Fitting a helical minibinder to a CYTH domain

The site on this CYTH domain-containing protein from Planctomycetota poses a mixed chemical problem. Its strands expose greasy isoleucine and valine side chains right beside glutamine, arginine and glutamate, with loops and a helix at the margins. A binder has to cover the nonpolar patches without burying polar groups that have no partner.

The target sequence is MSAEIERVYLLRALPTPLPHGEVWRIDQGYLPLAPVAPYQLEGRLRRITHSDGSIEHIHTIKSGIGLVRQEIERSIDPETFAREWPRTIGRRLEKVRTRISVGDRLWEIDQFTQIPLVLAECELPSTDAPLDIPDWLAPFIVREVTEEPAFRNAELALRSGLLTGQ

The starting binder, 84 residues long, is MKRERIREIFERLKEALRDPEARDEYREAARELSEEFGEDIGVEEYLDGYLERFERGEMDLDEMEEVLEMMQYVLLYIYDFDHP

All structures and changes in binding described here are predicted, not measured. Each round makes one mutation in the best design so far, called the reference.

The binder initially meets the target mostly through its fourth helix. M70 and Y73 lie by the target's Y39 loop, Y77 and I78 cover target I61, and F81 and D82 reach toward target T80 and R74 respectively.

We begin with I41L, a neutral change in the prediction. In a binder loop, I41 touches target I72 and R74, while leucine keeps only R74. The I72 contact seems dispensable here, but with nothing gained, isoleucine stays.

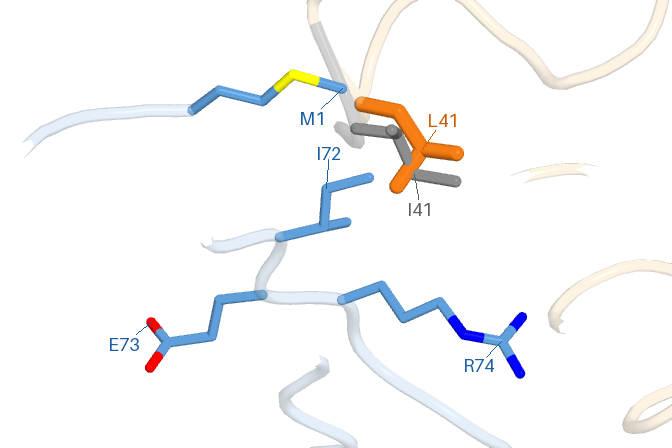
I41L near target I72 and R74, with the old side chain in gray, the new one in orange and target residues in blue. Only one of the repeated predictions is pictured each time, with dashes for its possible hydrogen bonds; the description keeps to bonds found in a majority of the models.

F81Y, compared with the reference, produces far looser predicted binding. Near the end of the fourth helix, F81 nestles among target L31, H59, T80 and E84, and its backbone hydrogen-bonds to target R83. The tyrosine variant cannot be placed reliably. Perhaps the added hydroxyl finds neither room nor a partner.

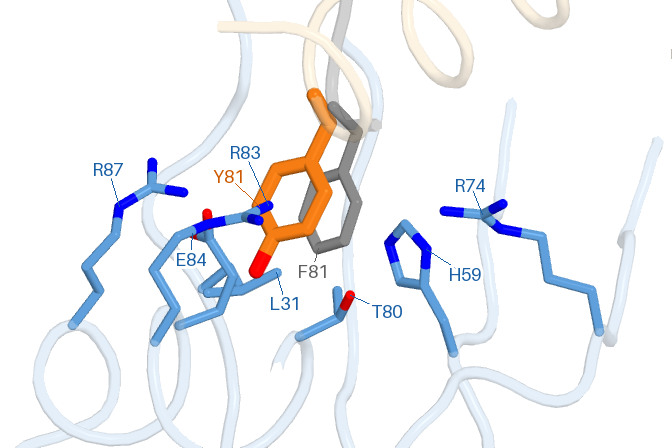
F81Y overlaid on the reference pose, among target L31, H59, T80, R83 and E84.

The model says Y46F leaves the interface about as strong as before. This third-helix position touches target M1 and Q70 with either ring, suggesting that the hydroxyl contributes little. Elsewhere, binder M71 meets target M1 and binder Y73 hydrogen-bonds to the backbone of target A34, with no net benefit.

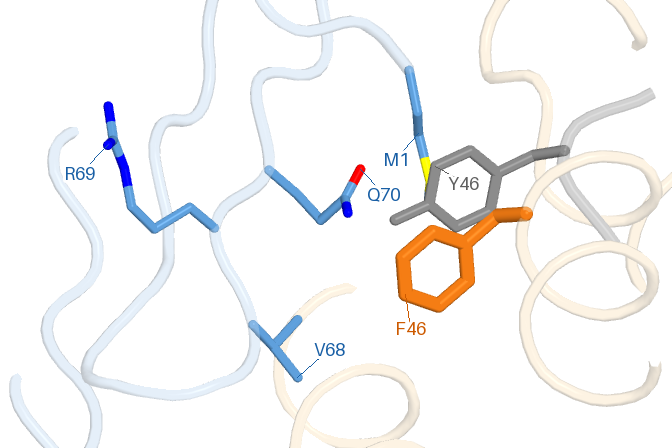
Y46F beside target M1 and Q70.

For V67S, the computed result is a draw. Serine, like valine, rests against target V68 from the fourth helix, and binder Y50 gains a hydrogen bond to target Q70. A small polar residue appears acceptable here, though valine is kept.

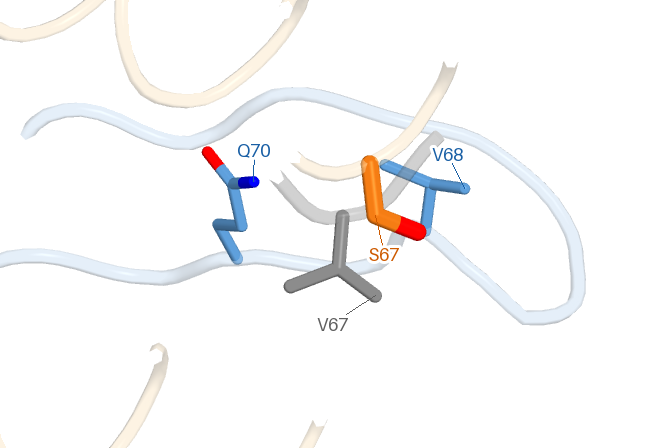
V67S with target V68 and Q70.

Set against the reference, Y46I gives tighter predicted binding. Isoleucine keeps target Q70 and trades target M1 for I72. Binder Y50 also hydrogen-bonds to target Q70, and binder E69 reaches target Y39. Since phenylalanine made little difference, a compact, branched side chain may fit this strand better than a ring does. The Y50 bond is unlikely to be the whole explanation, because it also appeared with V67S. Y46I is carried forward in the new reference.

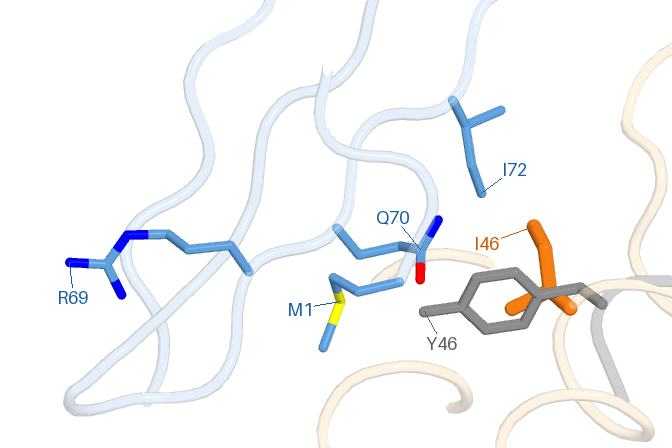
Y46I among target M1, Q70 and I72.

According to the model, Y77Q weakens the interface severely. Y77 lies on the fourth helix against target L41 and I61, and with glutamine no dependable binding arrangement emerges. A flexible amide is probably a poor substitute for a broad ring over these nonpolar residues.

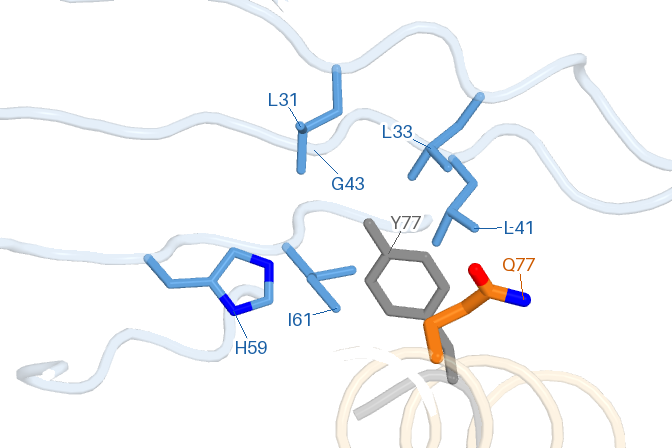
Y77Q near target L41, H59 and I61.

G49N comes out as a neutral change in predicted binding. Neither residue at this third-helix position makes lasting contact with the target, which fits the result. Neighboring Y50 picks up a hydrogen bond to the backbone of target R69, but the mutation is not kept.

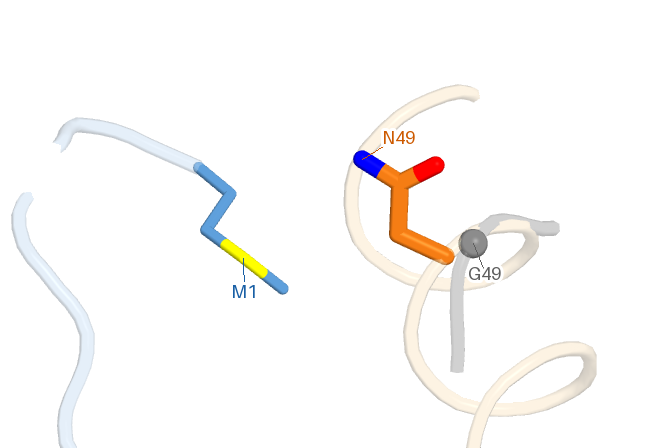
G49N with target M1.

With Y73H, the binder is expected to bind about as well as the reference. Tyrosine leans on target Y39, whereas histidine touches V36 in the same loop. Binder E69 loses target Y39, and Y50 again bonds to the target's R69 backbone. The loop seems able to accommodate either ring, and tyrosine remains.

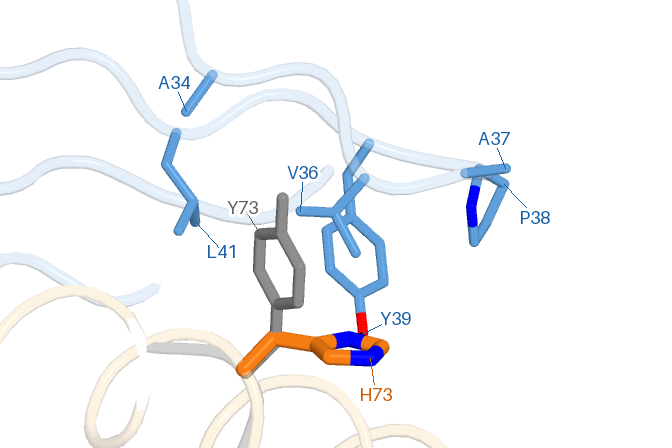
Y73H beside the target loop containing V36 and Y39.

The model has Y77S greatly weakening the interface. The tyrosine's contacts with target L41 and I61 give way to a serine hydrogen bond with target R143, in a different binding pose altogether. As with glutamine, losing the ring's nonpolar surface plausibly unseats the helix, and the new bond does not compensate.

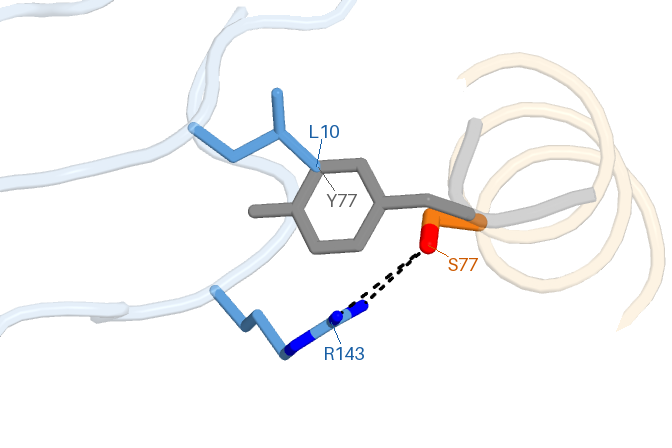
Y77S near target L10 and R143, with the earlier binder overlaid on the variant's pose.

The prediction for E69V is no real change. Glutamate on the fourth helix lies against target Y39, which valine only grazes, and binder Y50 once more finds the target's R69 backbone. Neither the charge nor the Y39 contact seems to matter much, so the reference stands.

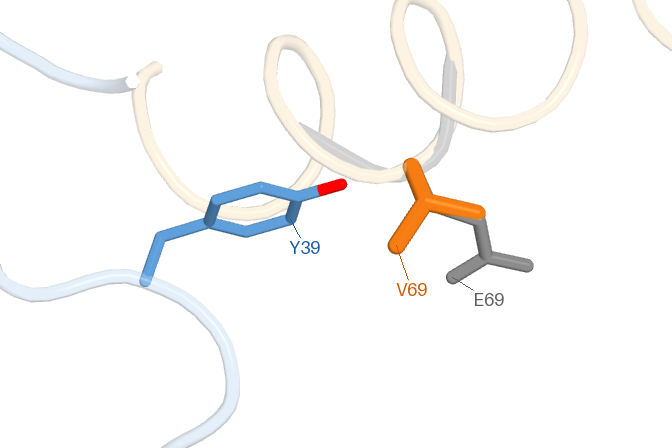
E69V next to target Y39.

F81L, relative to the reference, yields tighter computed binding. Leucine gives up target L31 and H59 but keeps T80, E84 and the backbone hydrogen bond to R83. Elsewhere, binder Y50 settles against target Q70 and binder E69 leaves target Y39. These contacts alone do not explain the gain. Taken with the tyrosine result, it suggests a cramped spot where a smaller hydrophobic residue sits more comfortably. F81L joins Y46I in the reference.

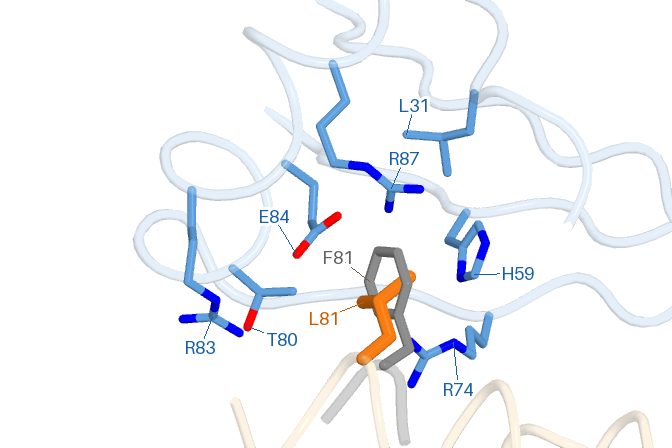
F81L among target L31, H59, T80, R83 and E84.

Y77Q, now made alongside L81, sharply weakens the modelled interface. In this reference the tyrosine's only steady partner is target I61, yet glutamine again leaves the binder without a credible pose. A short contact list can evidently understate a residue's importance.

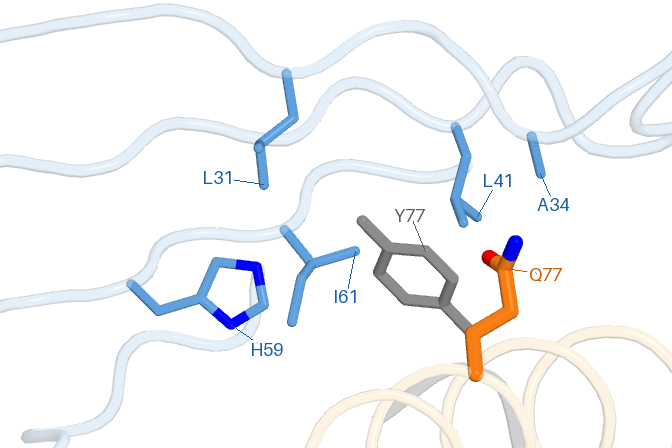
Y77Q overlaid on the reference pose, near target L41, H59 and I61.

Y73F amounts to a tie in the prediction. Tyrosine now touches target Y39 and L41, and phenylalanine keeps both while adding V36. Together with the histidine result, this suggests that the hydroxyl is optional. The reference is unchanged.

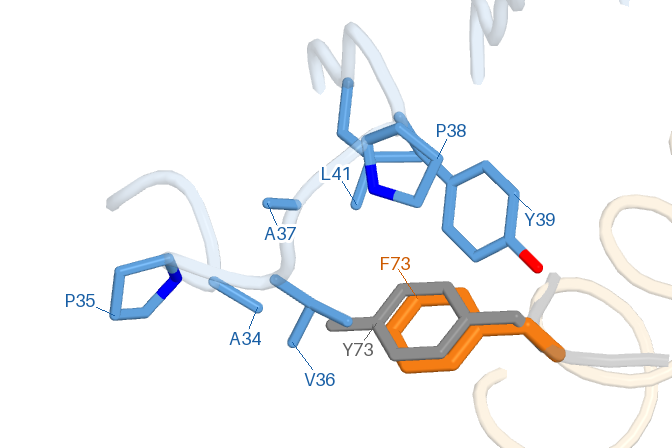
Y73F with target V36, Y39 and L41.

Compared with the reference, P84W leads to much looser predicted binding. The binder's terminal proline rests against target R83, and the tryptophan variant has no trustworthy placement. An indole can stack on arginine, but here its bulk, or the loss of proline's rigidity, may disturb the end of the binder.

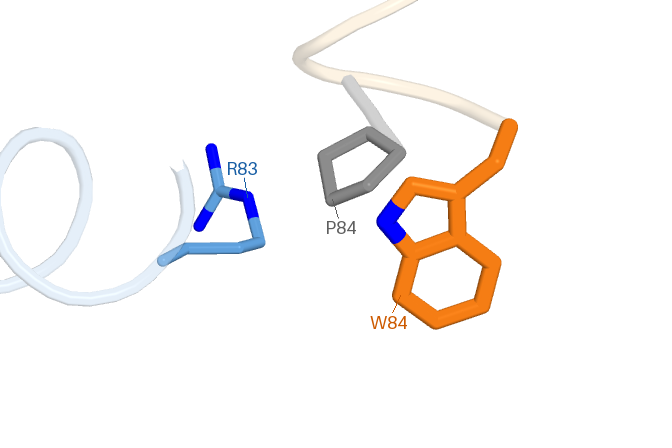
P84W overlaid on the reference pose, beside target R83.

The model finds that D82T weakens the interface drastically. At the end of the fourth helix, D82 forms a salt bridge with target R74. Threonine is uncharged and cannot replace it, and the variant finds no convincing pose. The charge pair probably helps hold this end in place.

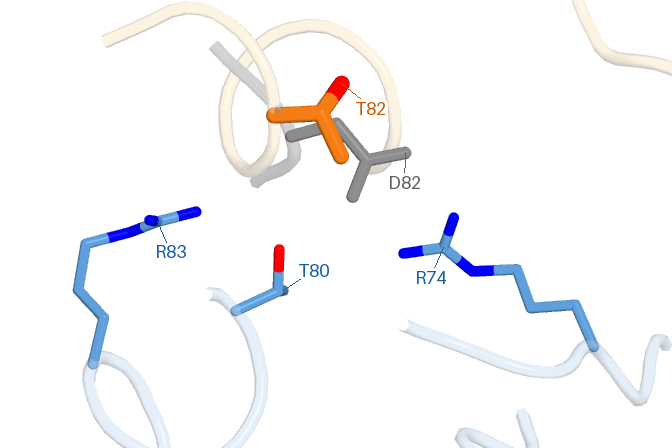
D82T overlaid on the reference pose, near target R74, T80 and R83.

The best design overall carries Y46I and F81L. It is predicted to bind far better than the start, and its interface is modelled with confidence.

Its sequence is MKRERIREIFERLKEALRDPEARDEYREAARELSEEFGEDIGVEEILDGYLERFERGEMDLDEMEEVLEMMQYVLLYIYDLDHP

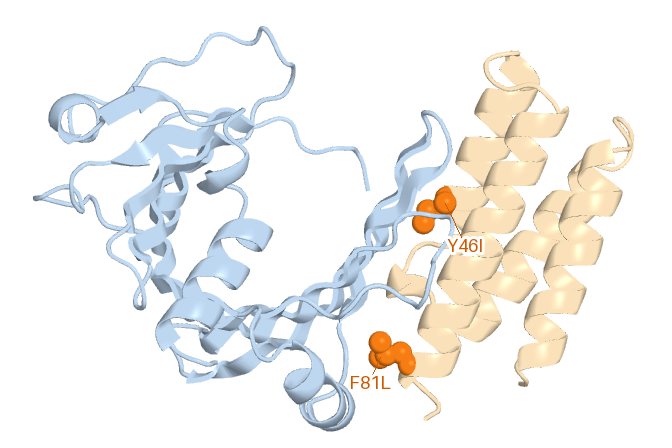
The final complex, with the target in pale blue, the binder in pale orange and the side chains changed by Y46I and F81L as orange spheres.

What this target wants, as far as the predictions go, is a helix with a nonpolar face laid across its strands. Binder Y77 covers target I61 alongside V74 and I78, while binder M70 lies against target Y39 and the S63 to I65 stretch. Of these, only position 77 was varied, and it favors its large aromatic residue over smaller polar ones. At the helix end, the predictions favor aspartate at binder position 82 to pair with target R74, leucine at 81 against target T80 and E84, and proline at 84 by target R83. On the third helix, they favor isoleucine over a ring at 46, next to target Q70, which binder Y50 also contacts.

Binder positions 41, 49, 67, 69 and 73 tolerate the substitutions tried, without predicted gain. The changes to avoid are glutamine or serine at 77, tyrosine at 81, tryptophan at 84 and giving up the negative charge at 82.